Designing a minibinder against L-rhamnose mutarotase

The target is L-rhamnose mutarotase from Alteromonadales: MLKTHCLTLELNDDDELIALYEQYHQPGSVWPEVLVSIAGSGIEHMQIYRLGTLLVMVLQVNETFSFEAKALNDKNNPKVQEWERLMERFQKVASQDGETSKWQVMKPIFDLQNH

The starting binder is: NDELLREFKREVREAMKNDDKRERRRLAREILERSIREVRRQVSNPQERESLITQFEIYLAAALVGGKLSFA

The predicted pose of the binder on its target:
Amino acid sequence: MLKTHCLTLELNDDDELIALYEQYHQPGSVWPEVLVSIAGSGIEHMQIYRLGTLLVMVLQVNETFSFEAKALNDKNNPKVQEWERLMERFQKVASQDGETSKWQVMKPIFDLQNH
Amino acid sequence: NDELLREFKREVREAMKNDDKRERRRLAREILERSIREVRRQVSNPQERESLITQFEIYLAAALVGGKLSFA
């Protein structure tokens, strides 16, 4: 059974930066090291959707996944760190004090399977 | 539950002041385990429990690496 997380992040409101962000995520454009990190972390499926400046990520993970392990492994991966710095050009970043995550977890409010 | 999350964040921030990486990780895991038990005791709605535990896990992960968590 996969666990589903939905997260949200806001892009800078600049049409050219938004287009470039999307281009980086096209087939053949995502850096191989980023894809390998995702594949090795227990993430079975990942999709990102955009509406205006709002991104929604749908993340489906197996039982081997942990946010802690993913964060630590990526911190120790120079190519992933380089990718993360590149992505910050496009992302609206909140104040660093007291805030530790770009992606915000969305609260699930309805699941048909519970009814 | 905003109060439970606020208290969790405060405890993690205090633990991150320790200079020893291994001790910071040990303290953070202890805080997480205790906080999960407290959520299970106080929060009866299963979806709210899962959401809050997930928020704990993400906050802790980002705090341990001293940065922002990014997946792609």

All structures and binding outcomes here are computed predictions, not experimental measurements.

Round 1 makes the substitution E50L in the binder's third helix, and predicted binding is reduced. The glutamate forms a salt bridge with target K3, whereas leucine finds no lasting partner. Losing the charge pair probably outweighs the new packing by binder Q47 and Q55. The starting design remains the current lead.

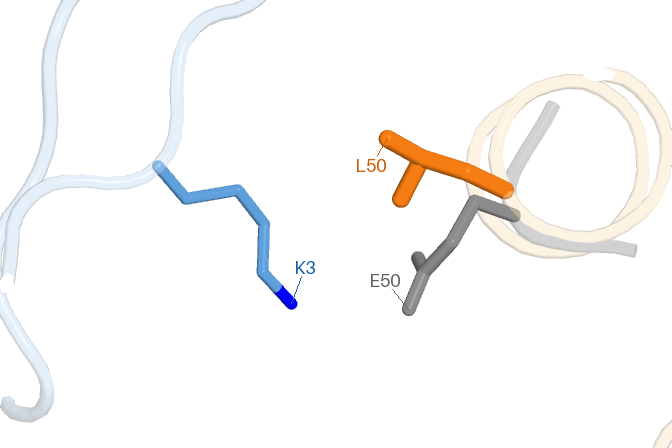
E50L beside target K3, with the old side chain gray, the new one orange and target residues blue. The close-ups each come from a single predicted structure, whose polar contacts are dashed; the description keeps to bonds found in a majority of the models.

Round 2 combines R25N+Q47F+E48Q+A72I, which reduces predicted binding. Binder F47 and I72 gain nonpolar contacts, but two salt bridges disappear: binder R25 with target E68, and binder E48 with target K107. Those losses may dominate, though the combination does not separate the effects.

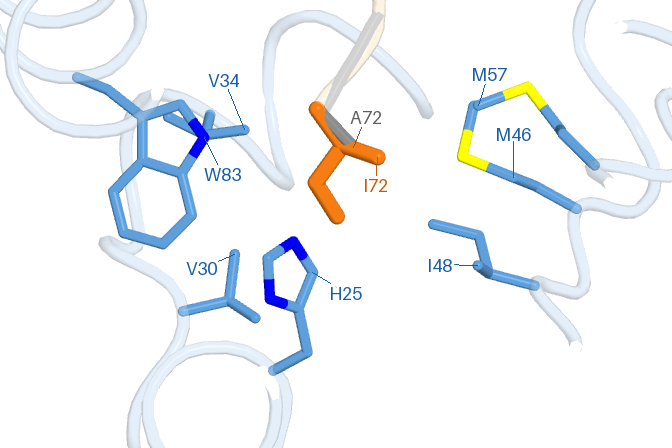
A72I among target H25, V30, M46 and W83.

With Q55L+K68S+S70F+F71S in round 3, predicted binding is again reduced. In the binder's terminal loop, F71 lies against hydrophobic target M57, L59, F67 and W103. Moved to position 70, the ring still meets target L59 and F67 but misses M57 and W103, while binder S71 faces target W83 and E84. The rearranged loop may simply fit less well.

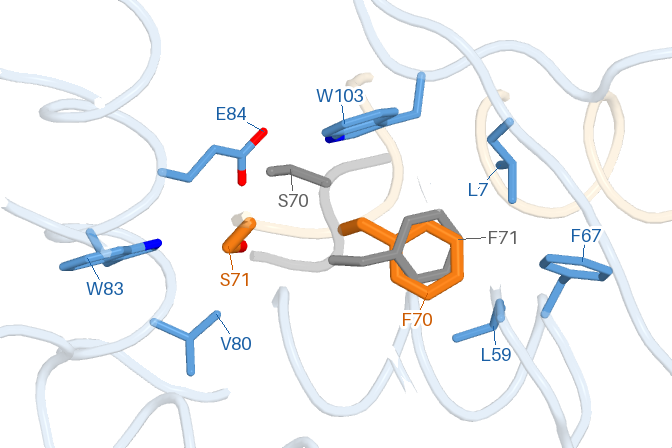
F71S and S70F near target L59, F67, W83 and E84.

Round 4 tries E48Q+E57W+L69Q+S70W. Predicted binding is greatly reduced, and the binder cannot be placed reliably, so its new contacts are unknown. Removing the charge that pairs with target K107 and adding two bulky tryptophans are both plausible causes.

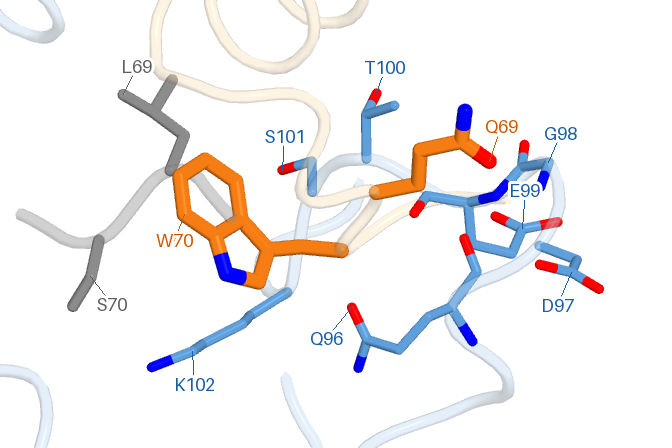
L69Q and S70W overlaid on the earlier pose, beside target Q96 through K102.

Round 5 applies Q47Y to the starting design and improves predicted binding. On the third helix, glutamine only grazes the target. Tyrosine rests against target P108, I109, F110 and D111, and hydrogen bonds to N114 and the D111 backbone. A broad ring with a polar tip appears well suited to this mixed surface. The variant becomes the current lead.

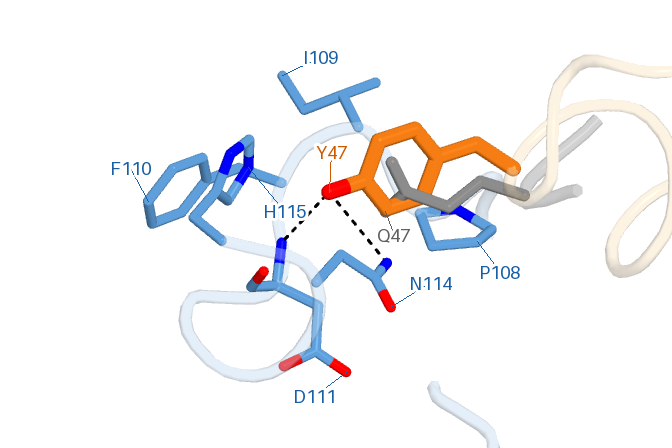
Q47Y with target P108, I109, F110, D111 and N114.

In round 6, S70N leaves predicted binding essentially unchanged. The loop serine hydrogen bonds to target E84. Asparagine still touches E84, reaches target K102 and bonds to target W103 instead. This looks like an even trade of polar contacts, and the substitution is not kept.

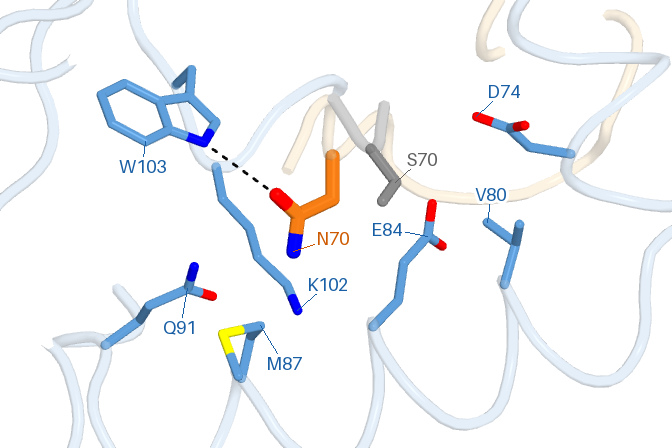
S70N near target E84, K102 and W103.

T54R, in round 7, reduces predicted binding. The helical threonine sits against target H5, F67 and V105. Arginine adds hydrogen bonds to target H5 and the T4 backbone but loses contact with F67. A compact side chain seems to suit this partly hydrophobic spot better than a long, charged one.

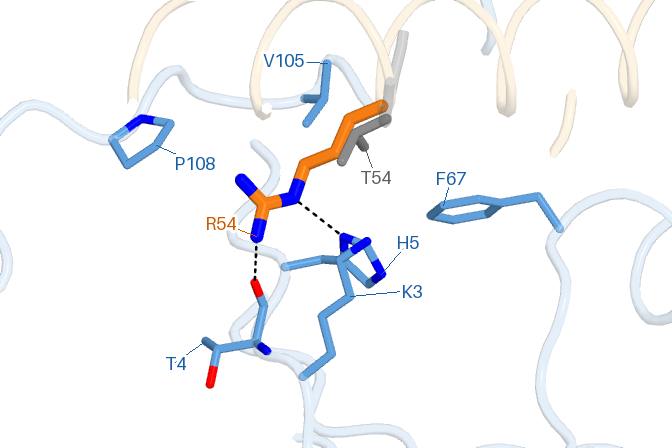
T54R beside target T4, H5, F67 and V105.

Round 8 introduces S51Y, and predicted binding is improved. One helical turn from binder Y47, the small serine scarcely reaches target K107 and P108. Tyrosine lies along target V105, M106 and K107, probably covering enough unused surface to offset contacts lost by binder L60 and V65. The current lead now carries Q47Y+S51Y.

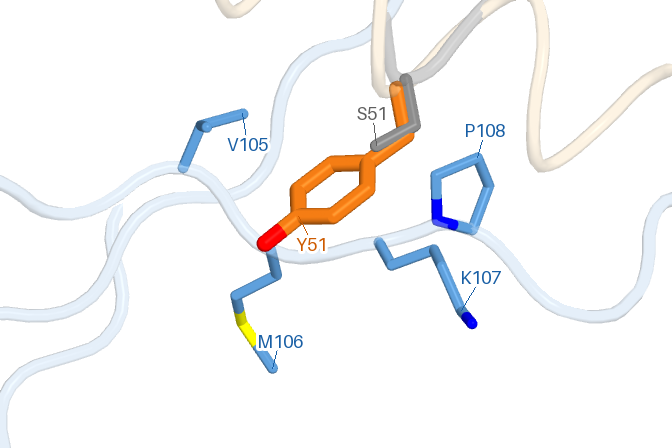
S51Y alongside target V105 through P108.

Round 9 tests I58M, with predicted binding about the same. Both side chains extend from the third helix to target F67 and V105, and methionine also reaches target L7. Either hydrophobic residue apparently serves, and isoleucine stays.

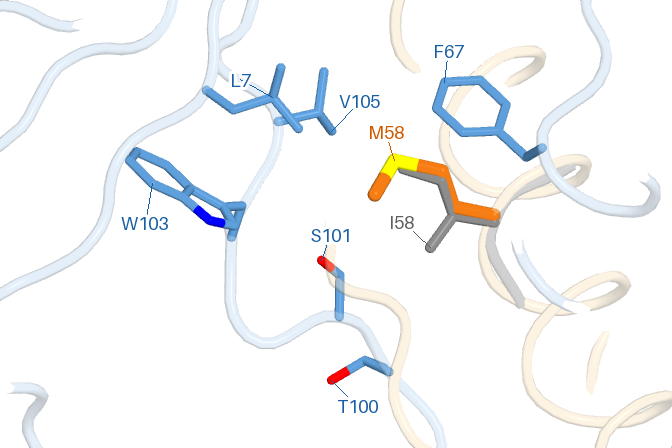
I58M among target L7, F67 and V105.

After K68Y in round 10, predicted binding is practically unchanged. The loop lysine touches target E99 and T100 and bonds to the A94 backbone. Tyrosine instead covers target T100, S101 and K102 and bonds to T100. Binder Y59, A62 and L69 lose their contacts with T100, which may cancel the gain. The current lead retains lysine.

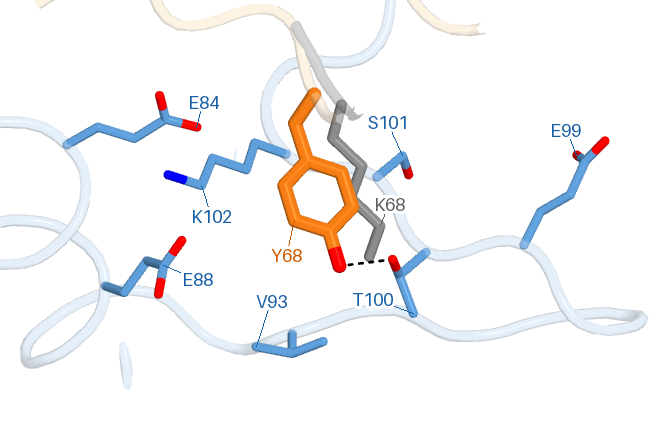
K68Y near target E99, T100, S101 and K102.

Round 11 makes E48V, and predicted binding is reduced. The helical glutamate lies against target K107 and forms a salt bridge with it, while the short, uncharged valine hardly reaches it. This suggests that the charge pair matters, and that E48Q contributes to the declines in rounds 2 and 4.

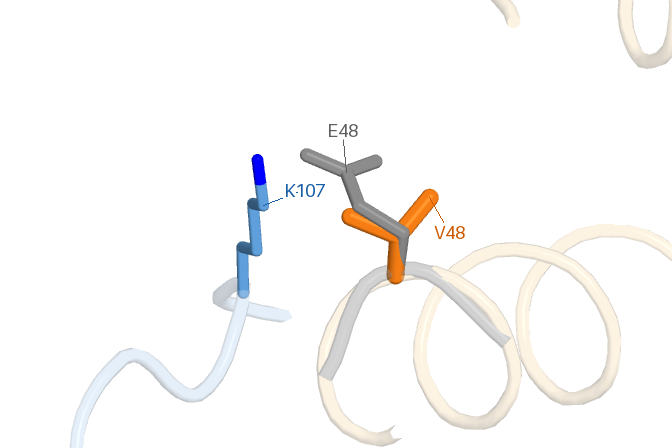
E48V beside target K107.

For A61L+L64R+K68T+S70H in round 12, predicted binding is sharply reduced. In the current lead, binder A61 sits against target F67 and E68, and binder L64 also touches E68. Larger residues might crowd this helix face, but the variant yields no dependable arrangement, so contacts cannot explain the result.

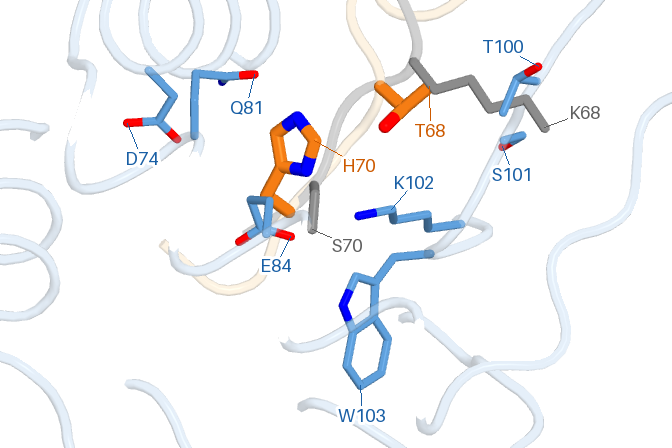
K68T and S70H near target E84, T100 and K102.

Round 13 changes the terminal loop with K68Y+S70N+F71L+A72I, and predicted binding is improved. Where binder A72 offers only a backbone hydrogen bond to target H25, isoleucine nestles among hydrophobic target V34, I38, M46 and W83. Binder L71 keeps the contacts with target M57, L59 and F67 and exchanges W103 for L7. Binder N70 bonds to target E84 and, through its backbone, to W103, while binder Y68 covers target V93 and T100 through K102. On the first helix, binder R13 gains a salt bridge with target E99.

Since K68Y and S70N each make little difference alone, the new hydrophobic packing is an attractive explanation. However, A72I also appears in the setback of round 2, and the substitutions may depend on one another. All four enter the current lead.

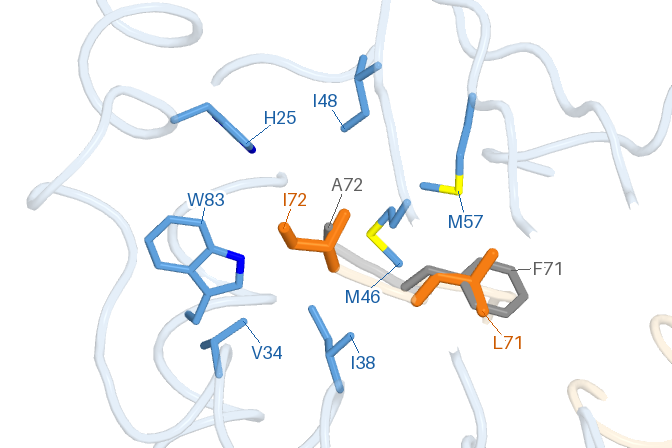
F71L and A72I among target V34, I38, M46, M57 and W83.

Round 14 brings Y47F+Y51S+Y68R+L69I, which greatly reduces predicted binding. Binder F47 preserves the ring contacts but lacks the hydroxyl needed to bond to target D111 and N114. Binder S51 gives up the packing along target V105 through K107, binder R68 puts a positive charge near target K102, and binder I69 leaves target F67 and W103. Any of these could contribute.

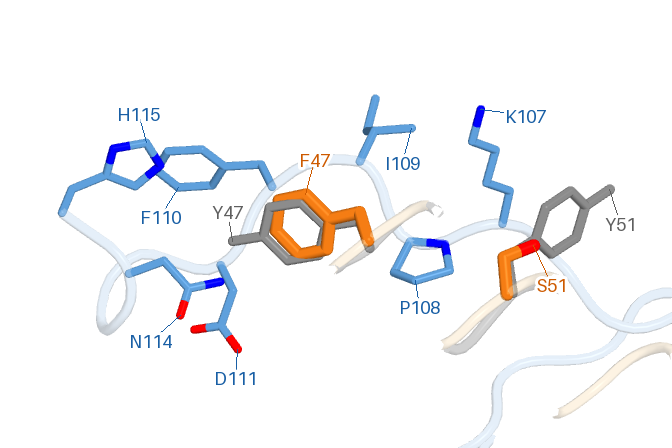
Y47F and Y51S near target K107, P108, D111 and N114.

In round 15, Y68K restores the original lysine, and predicted binding is reduced. Lysine still touches target T100 and K102 and bonds to the V93 backbone. It loses tyrosine's packing against V93 and S101 and its bond to T100, and the bridge from binder R13 to target E99 also goes. Compared with round 10, this suggests that tyrosine's value depends on the surrounding loop. Y68 stays.

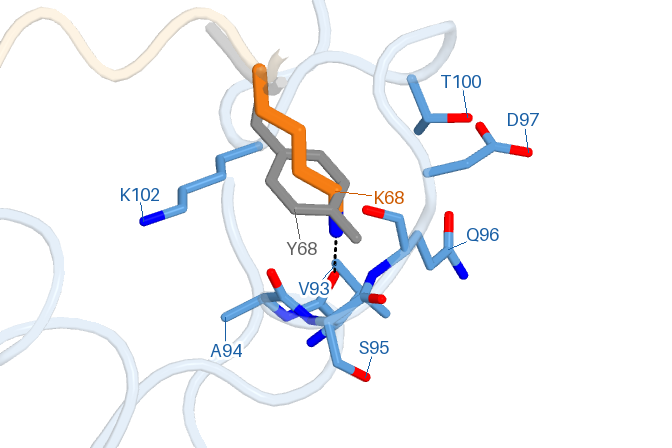
Y68K beside target V93, T100 and K102.

Round 16 tries E50D+T54W+L64S+L71E, and predicted binding is strongly reduced. No trustworthy placement emerges, so only the old contacts offer clues. Glutamate would put a charge where binder L71 meets hydrophobic target L7, M57, L59 and F67, and tryptophan may be too large for the site of binder T54.

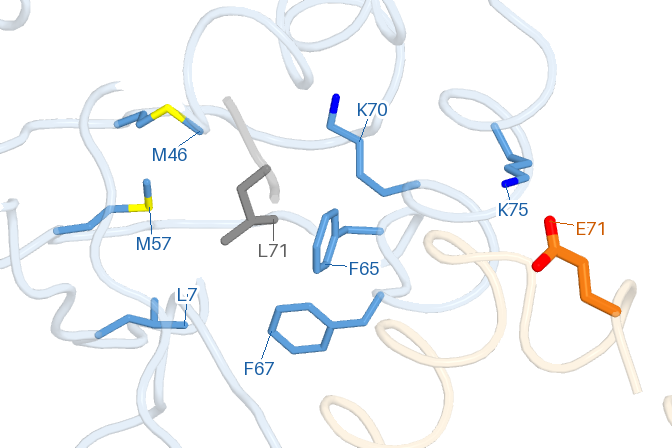
L71E overlaid on the earlier pose, near target L7, M57 and F67.

The best design is that of round 13, carrying Q47Y+S51Y+K68Y+S70N+F71L+A72I. Its predicted binding is greatly improved over the start, and its interface is modelled with confidence.

Its sequence is: NDELLREFKREVREAMKNDDKRERRRLAREILERSIREVRRQVSNPYEREYLITQFEIYLAAALVGGYLNLI

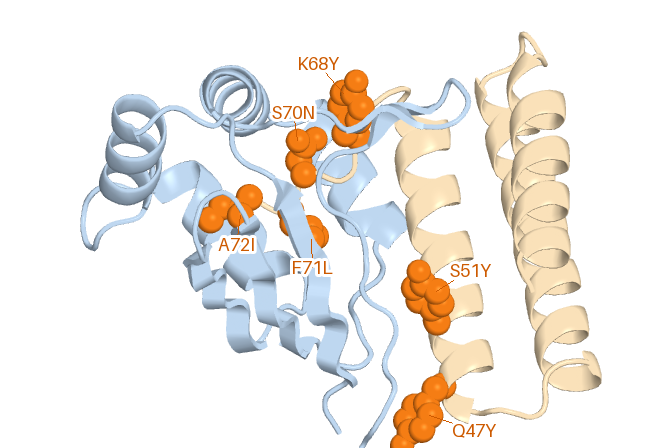
The whole final complex, with the target pale blue, the binder pale orange and side chains that differ from the start as orange spheres.

Against this target, the predictions favor an interface carried by the binder's third helix and terminal loop. On the helix, they favor tyrosine at 47 for both packing and hydrogen bonds, tyrosine at 51 along target V105 through K107, a compact residue at 54, and isoleucine or methionine at 58. In the loop, they favor a set that works together: tyrosine at 68, leucine at 69, a small polar residue at 70, and hydrophobic side chains at 71 and 72 facing the target surfaces around M57 and W83.

Around this core, the predictions favor keeping binder glutamates 48 and 50 near target K107 and K3. The best design also pairs binder R25 and R29 with target E68, and binder K9 and R13 with target E99, though none of these is tested alone. The changes to avoid are replacing either glutamate with a nonpolar residue and putting arginine at 54. On the less direct evidence of combined substitutions, so are stripping away the interface tyrosines and making position 71 polar or charged.